Engineer: The target is a LOB domain-containing protein from Mesangiospermae.

Target sequence: MGSGSPCASCKLLRRRCTKDCIFAPFFPADDPHKFAIVHKVFGASNVSKMLQELPAQQQGDAVSSLVYEVNDRMRDPVYG

Starting antibody Fv, numbered sequentially along each chain: VH: QVQLQQSGTELKKPGASVKISCKATGYTFALLYIEWIKQRPGHGLEWIGEITVLNGATNYNENFKGKATFTANTSSNTVYMQLSSLTSEDSAVYYCARRLFGSREYYWGQGTLVTVSA VL: DIVMTQSQKFMSTSVGDRVSVTCKASQNVGSRLAWYQEKPGQSPKTLIYSASTRASGVPDRFTGSASGTDFTLTITNVQSEDLAEYFCQQHYSSPYTFGGGTKLEIK

Analyst: All the structures and binding effects discussed here are predicted rather than measured.

Engineer: The first mutant pairs heavy-chain Leu54Asn and Arg104Lys. Leu54 rests against target Phe42, Asn46 and Met50, while Arg104 forms salt bridges with target Asp72 and Asp76. What happens?

Analyst: Predicted affinity is far lower than at the start, and no reliable pose emerges. Polar asparagine probably suits that greasy patch poorly, though the lysine may contribute.

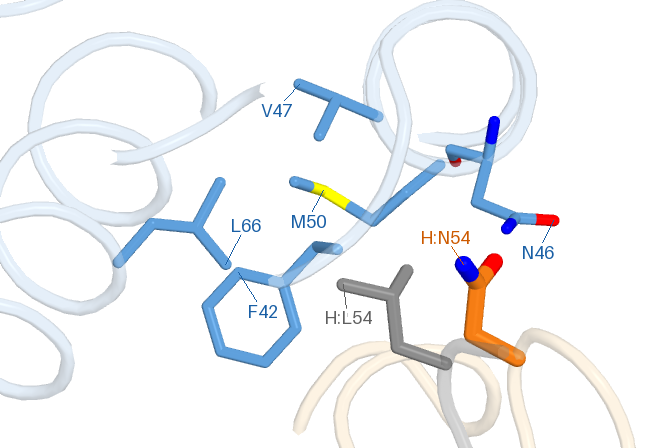
Heavy-chain Leu54Asn overlaid on the earlier pose, with the old side chain gray, the new one orange, and target residues including Phe42, Asn46 and Met50 blue. These views use one predicted model apiece and draw its polar contacts as dashes; the description keeps to bonds found in a majority of the models.

Engineer: What about heavy-chain Arg99Glu with Arg104Leu? Arg99 pairs with target Glu69, and Arg104 with those two aspartates.

Analyst: They are predicted to destabilize the complex severely, leaving its geometry uncertain. A glutamate facing target Glu69 likely turns attraction into repulsion.

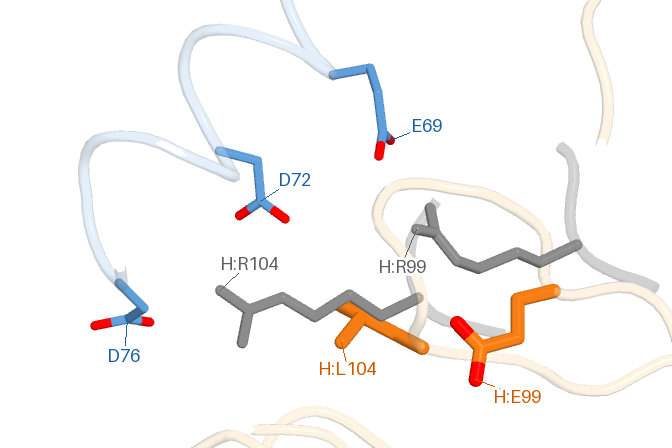
Heavy-chain Arg99Glu and Arg104Leu overlaid on the earlier pose, beside target Glu69, Asp72 and Asp76.

Engineer: Heavy-chain Phe101 touches target Phe42, Ser65, Leu66 and Glu69. How does Phe101Leu fare?

Analyst: It is predicted to bind much more tightly and becomes the current lead. Leucine keeps those contacts except Ser65, while heavy-chain Thr52 gains a hydrogen bond to target Arg73 and heavy-chain Leu54 reaches target Leu66. The smaller hydrophobic side chain may let the neighboring loop settle closer.

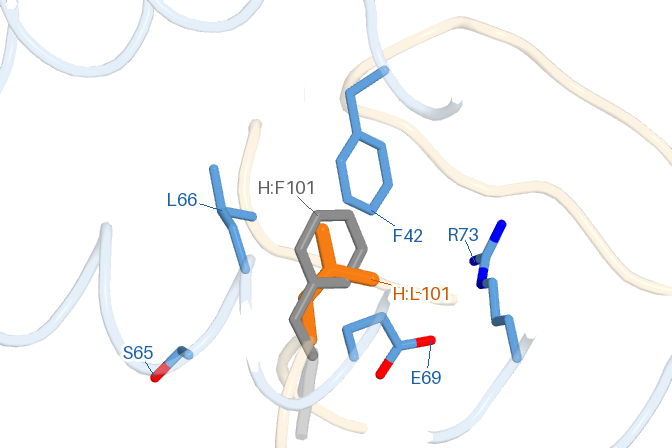
Heavy-chain Phe101Leu among target Phe42, Ser65, Leu66, Glu69 and Arg73.

Engineer: And adding heavy-chain Gly56Asn and light-chain Ser93Arg? Neither position holds a consistent target contact in the current lead.

Analyst: The pair is expected to help, and both carry forward. Arg93 lies against target Pro77, and its light-chain neighbors Tyr92 and Ser94 gain contacts with target Arg75 and Asp76. Asn56 remains unengaged, which suggests, without proving, a light-chain effect.

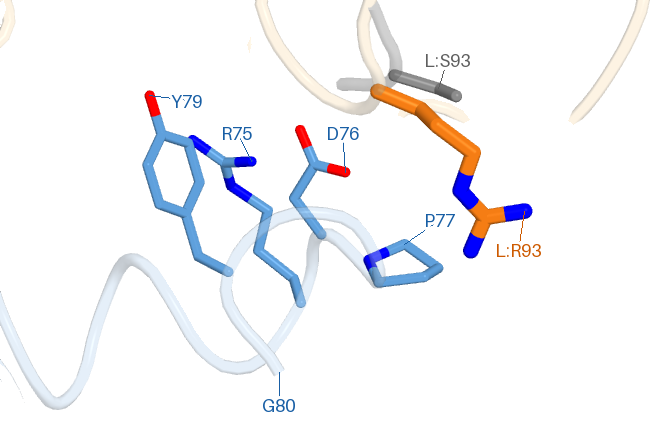
Light-chain Ser93Arg near target Arg75, Asp76, Pro77 and Tyr79.

Engineer: Next are heavy-chain Leu101Val and Gly102Phe. Leu101 contacts target Phe42, Leu66 and Glu69, and the Gly102 backbone hydrogen-bonds to that glutamate.

Analyst: This mutant comes out far behind in the prediction, without a dependable pose. Valine may be too short, and phenylalanine may crowd the target helix.

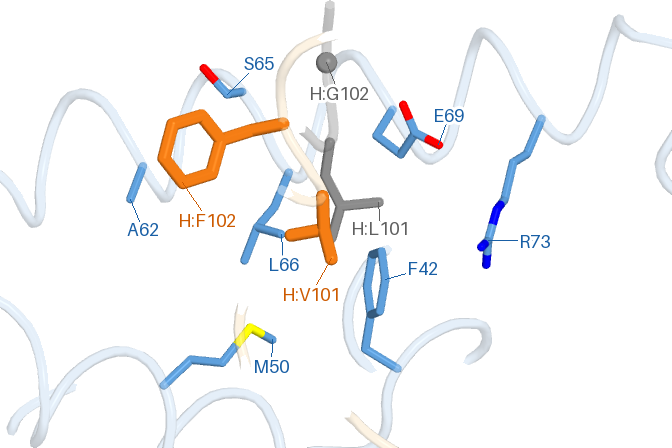
Heavy-chain Leu101Val and Gly102Phe with target Phe42, Ser65, Leu66 and Glu69.

Engineer: How about heavy-chain Leu54Val and Asn55Asp? Leu54 covers target Phe42, Asn46, Met50 and Leu66; Asn55 touches target Phe42 and hydrogen-bonds to the target's Val41 backbone.

Analyst: Predicted binding is much weaker, and the new contacts cannot be trusted. Plausibly valine covers less of the patch, while aspartate cannot donate a hydrogen bond as the amide can.

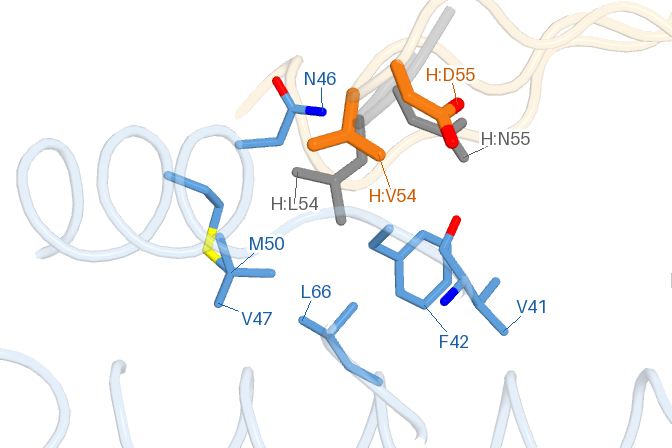
Heavy-chain Leu54Val and Asn55Asp overlaid on the earlier pose, near target Val41, Phe42 and Met50.

Engineer: Take heavy-chain Thr52Lys with Asn55Ile, where the old residues hydrogen-bond to target Arg73 and Val41, respectively.

Analyst: That is expected to hurt. Lys52 puts positive charge beside target Arg73, Ile55 keeps the Phe42 contact but loses the hydrogen bond, and the pose shifts. Either the repulsion or the missing bond could be responsible.

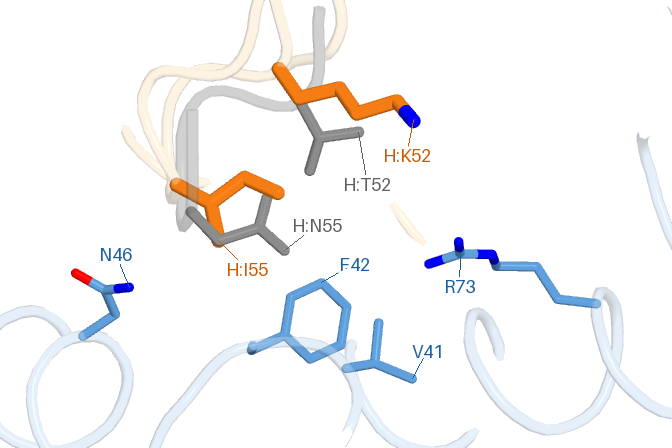
Heavy-chain Asn55Ile and Thr52Lys beside target Val41, Phe42, Asn46 and Arg73.

Engineer: What of heavy-chain Gly102Asn with light-chain Tyr92Ala? Gly102 bonds to target Glu69, while Tyr92 leans on target Arg75 and bonds to it through its backbone.

Analyst: Predicted affinity is much lower. Asn102 bonds to target Ser65 instead, and Ala92 only grazes target Asp76. Both chains lose a backbone hydrogen bond, which new bonds from heavy-chain Tyr33 apparently cannot offset.

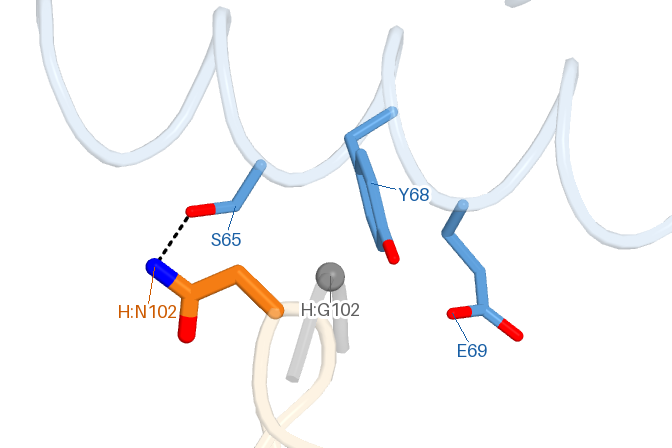
Heavy-chain Gly102Asn with target Ser65, Tyr68 and Glu69.

Engineer: Light-chain Arg32 pairs with target Asp72 and sits against target Arg75; light-chain Arg93 touches target Pro77. What do Arg32Lys and Arg93Val do?

Analyst: Predicted binding is essentially unchanged, so the current lead stays. Lys32 preserves the salt bridge and avoids the like charge of target Arg75, perhaps compensating for Val93, which hardly reaches the target.

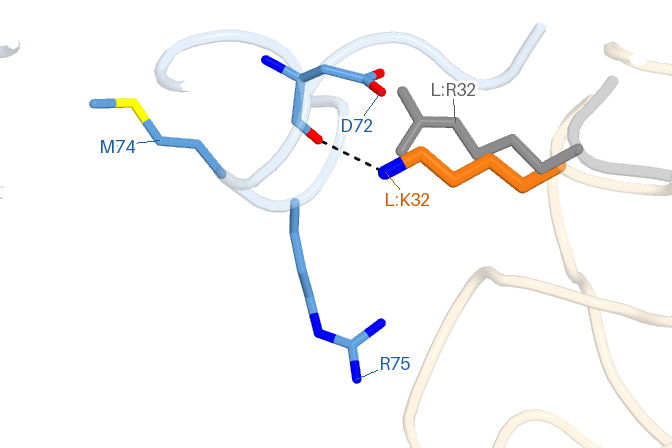
Light-chain Arg32Lys near target Asp72, Met74 and Arg75.

Engineer: And heavy-chain Ser103Arg, where serine has no lasting target contact?

Analyst: It comes out about level in the prediction and is not kept. Arginine merely brushes target Ser65, probably too little to matter.

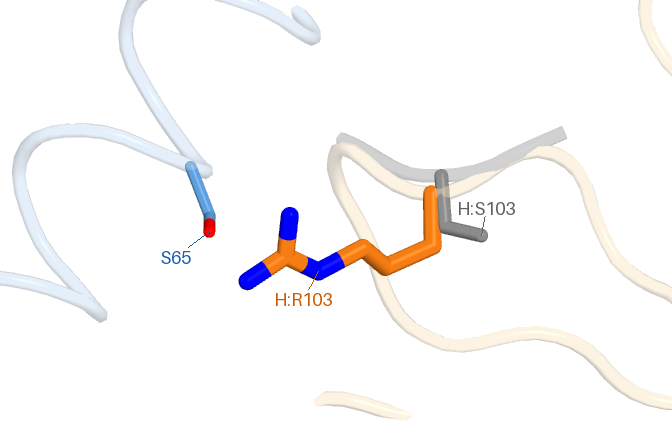
Heavy-chain Ser103Arg beside target Ser65.

Engineer: Consider heavy-chain Asn59Tyr and Arg104His. Asn59 skims target Val78 and Tyr79, and Arg104 now pairs with target Asp72 alone.

Analyst: Together they are predicted to stabilize the complex, and this mutant becomes the current lead. Tyr59 nestles against target Val78 and Tyr79, while His104 trades the salt bridge for contact with target Tyr68. The rings likely bury more surface, though their contributions cannot be separated.

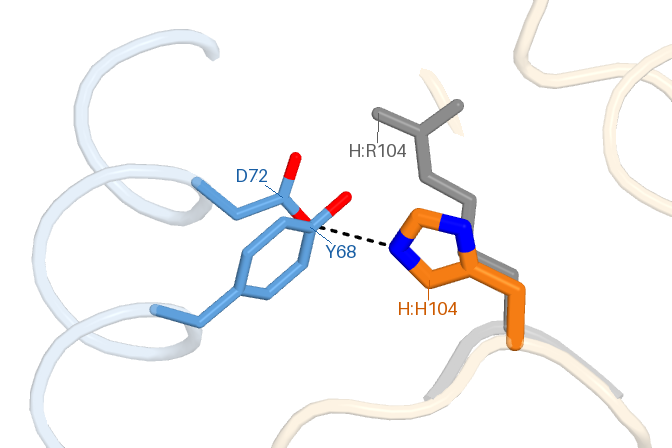
Heavy-chain Arg104His with target Tyr68 and Asp72.

Engineer: What does heavy-chain Leu101His do, where leucine meets target Phe42, Leu66 and Glu69?

Analyst: It is predicted to bind far more weakly. Histidine touches target Ser65 and Glu69 but gives up Phe42 and Leu66. With phenylalanine also trailing leucine, this site seems to favor a nonpolar side chain without a ring.

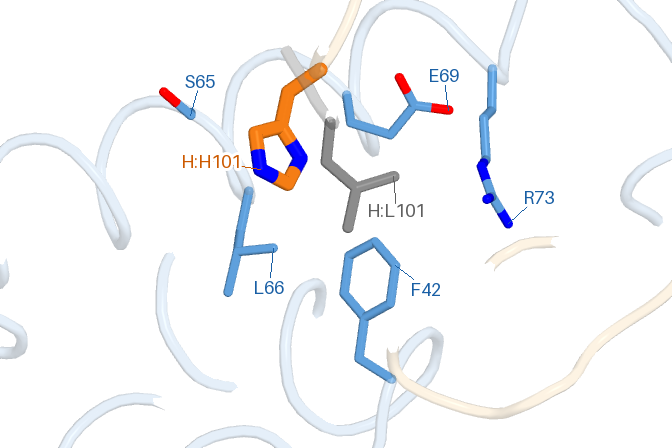
Heavy-chain Leu101His among target Phe42, Ser65, Leu66 and Glu69.

Engineer: How about heavy-chain Gly102Lys with light-chain Arg32Met? Gly102 bonds to target Glu69, and Arg32 engages target Asp72 and Arg75.

Analyst: They are expected to hurt badly. Lys102 lies against target Tyr68 and Met32 against target Arg75, but the backbone bond and salt bridge disappear. Heavy-chain Leu101 also loses target Phe42 and Leu66, suggesting a displaced loop.

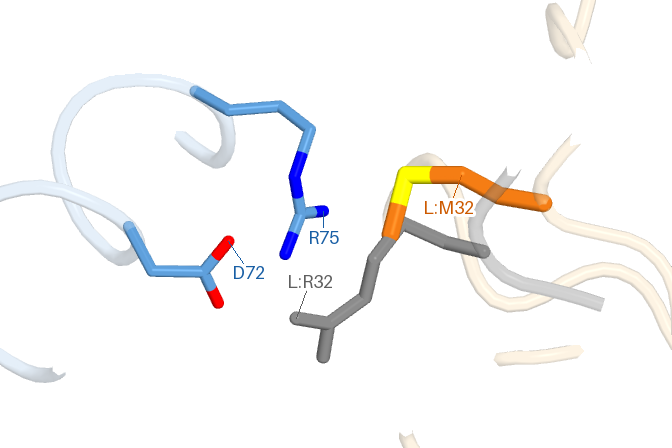
Light-chain Arg32Met beside target Asp72 and Arg75.

Engineer: Next, heavy-chain Thr52Asp with light-chain Tyr92Phe. Thr52 hydrogen-bonds to target Arg73, and Tyr92 holds target Arg75.

Analyst: The mutant falls far behind in the prediction, with no convincing pose. The contacts do not explain this, since aspartate could pair with arginine and phenylalanine keeps the ring.

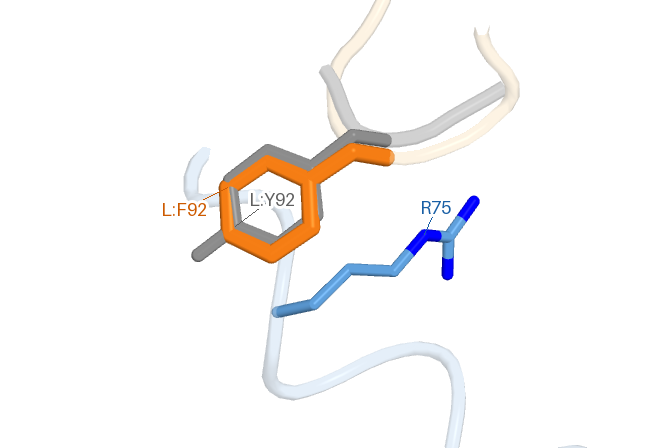
Light-chain Tyr92Phe overlaid on the earlier pose, beside target Arg75.

Engineer: Heavy-chain Ala30 and Leu31 both touch target Met50. What follows from Ala30Val and Leu31Pro?

Analyst: Predicted affinity drops sharply, and the antibody's placement is unclear. Proline may distort the loop, or valine may crowd the methionine.

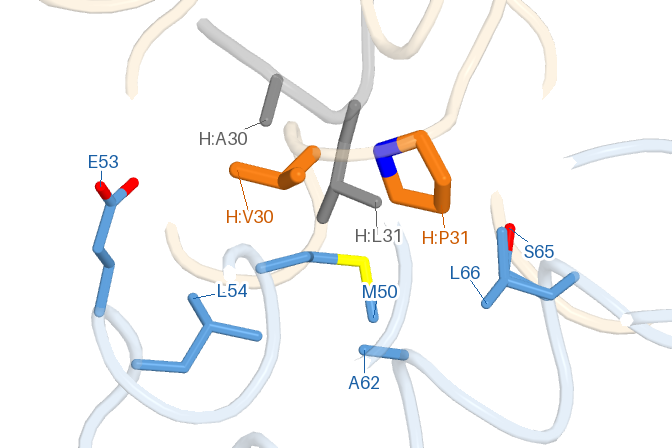
Heavy-chain Leu31Pro and Ala30Val near target Met50, Glu53, Ala62 and Leu66.

Engineer: And heavy-chain Thr28Ala? The threonine rests on the target's Leu54.

Analyst: It is expected to make little difference and is not adopted. Alanine loses that contact, which therefore seems dispensable.

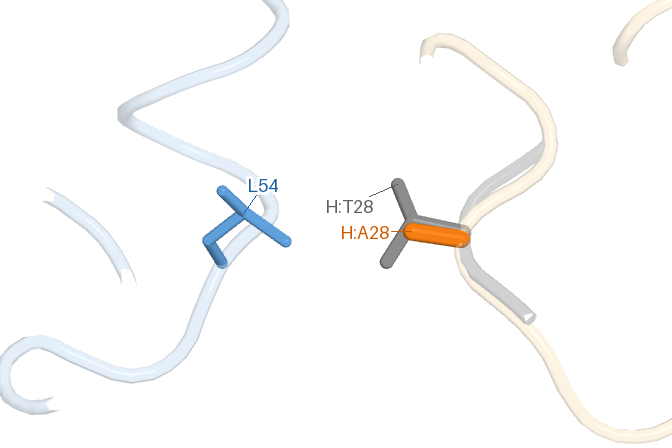
Heavy-chain Thr28Ala beside target Leu54.

Engineer: What about heavy-chain Thr28Ile with Gly102Ser, where the old residues contact target Leu54 and Glu69, respectively?

Analyst: They are predicted to destabilize the complex greatly. Ile28 retains its contact, but Ser102 loses the backbone bond and only grazes target Tyr68, while heavy-chain Arg99 loses its salt bridge to target Glu69. Even a small side chain may be too much at position 102.

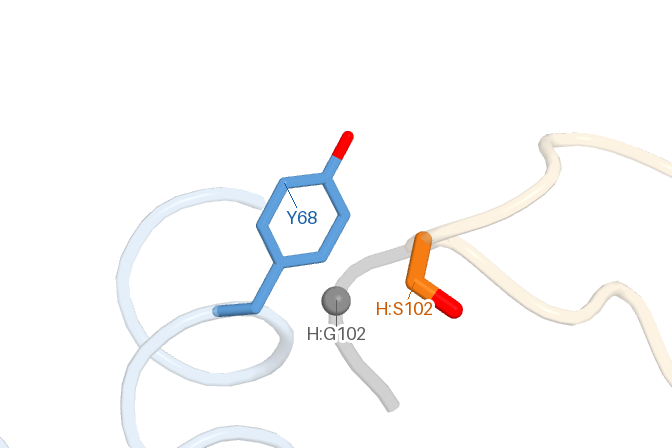
Heavy-chain Gly102Ser near target Tyr68, with the old binder overlaid on the new pose.

Engineer: Which design is best overall?

Analyst: The one carrying heavy-chain Gly56Asn, Asn59Tyr, Phe101Leu and Arg104His with light-chain Ser93Arg. It is predicted to bind far more tightly than the start, with a confidently modelled interface.

Final sequence: VH: QVQLQQSGTELKKPGASVKISCKATGYTFALLYIEWIKQRPGHGLEWIGEITVLNNATYYNENFKGKATFTANTSSNTVYMQLSSLTSEDSAVYYCARRLLGSHEYYWGQGTLVTVSA VL: DIVMTQSQKFMSTSVGDRVSVTCKASQNVGSRLAWYQEKPGQSPKTLIYSASTRASGVPDRFTGSASGTDFTLTITNVQSEDLAEYFCQQHYRSPYTFGGGTKLEIK

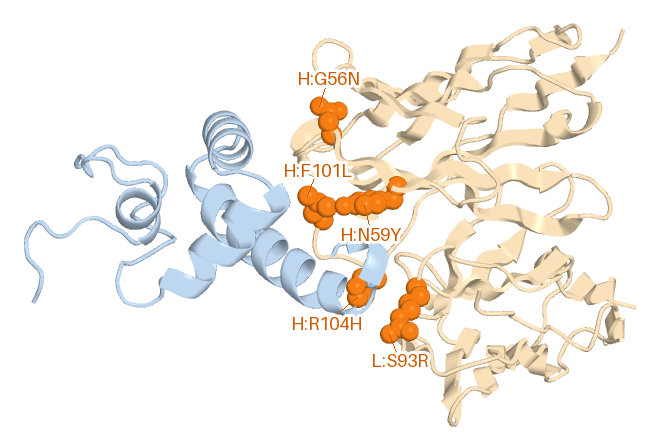
The final complex, with the target pale blue, the binder pale orange and side chains that differ from the start as orange spheres.

Engineer: So what does this target want from a binder?

Analyst: The predictions favor leucines at heavy-chain 101 and 54 over the target's Phe42, Met50 and Leu66 patch, with position 101 the best supported. Around them, they favor heavy-chain Arg99 and Gly102 facing target Glu69, neutral hydrogen-bonding side chains at heavy-chain 52 and 55, and a positive charge at light-chain 32 for target Asp72. Rings at heavy-chain 59 and 104 extend the packing, while light-chain 91 to 94 hold the target's Arg75 to Pro77 stretch. Heavy-chain 28 and 103 appear tolerant.

They disfavor rings at heavy-chain 101, shorter or polar residues at 54, charge at 52, an acid at 99 and any side chain at 102. Except at 101, those warnings rest on paired substitutions and remain inferences.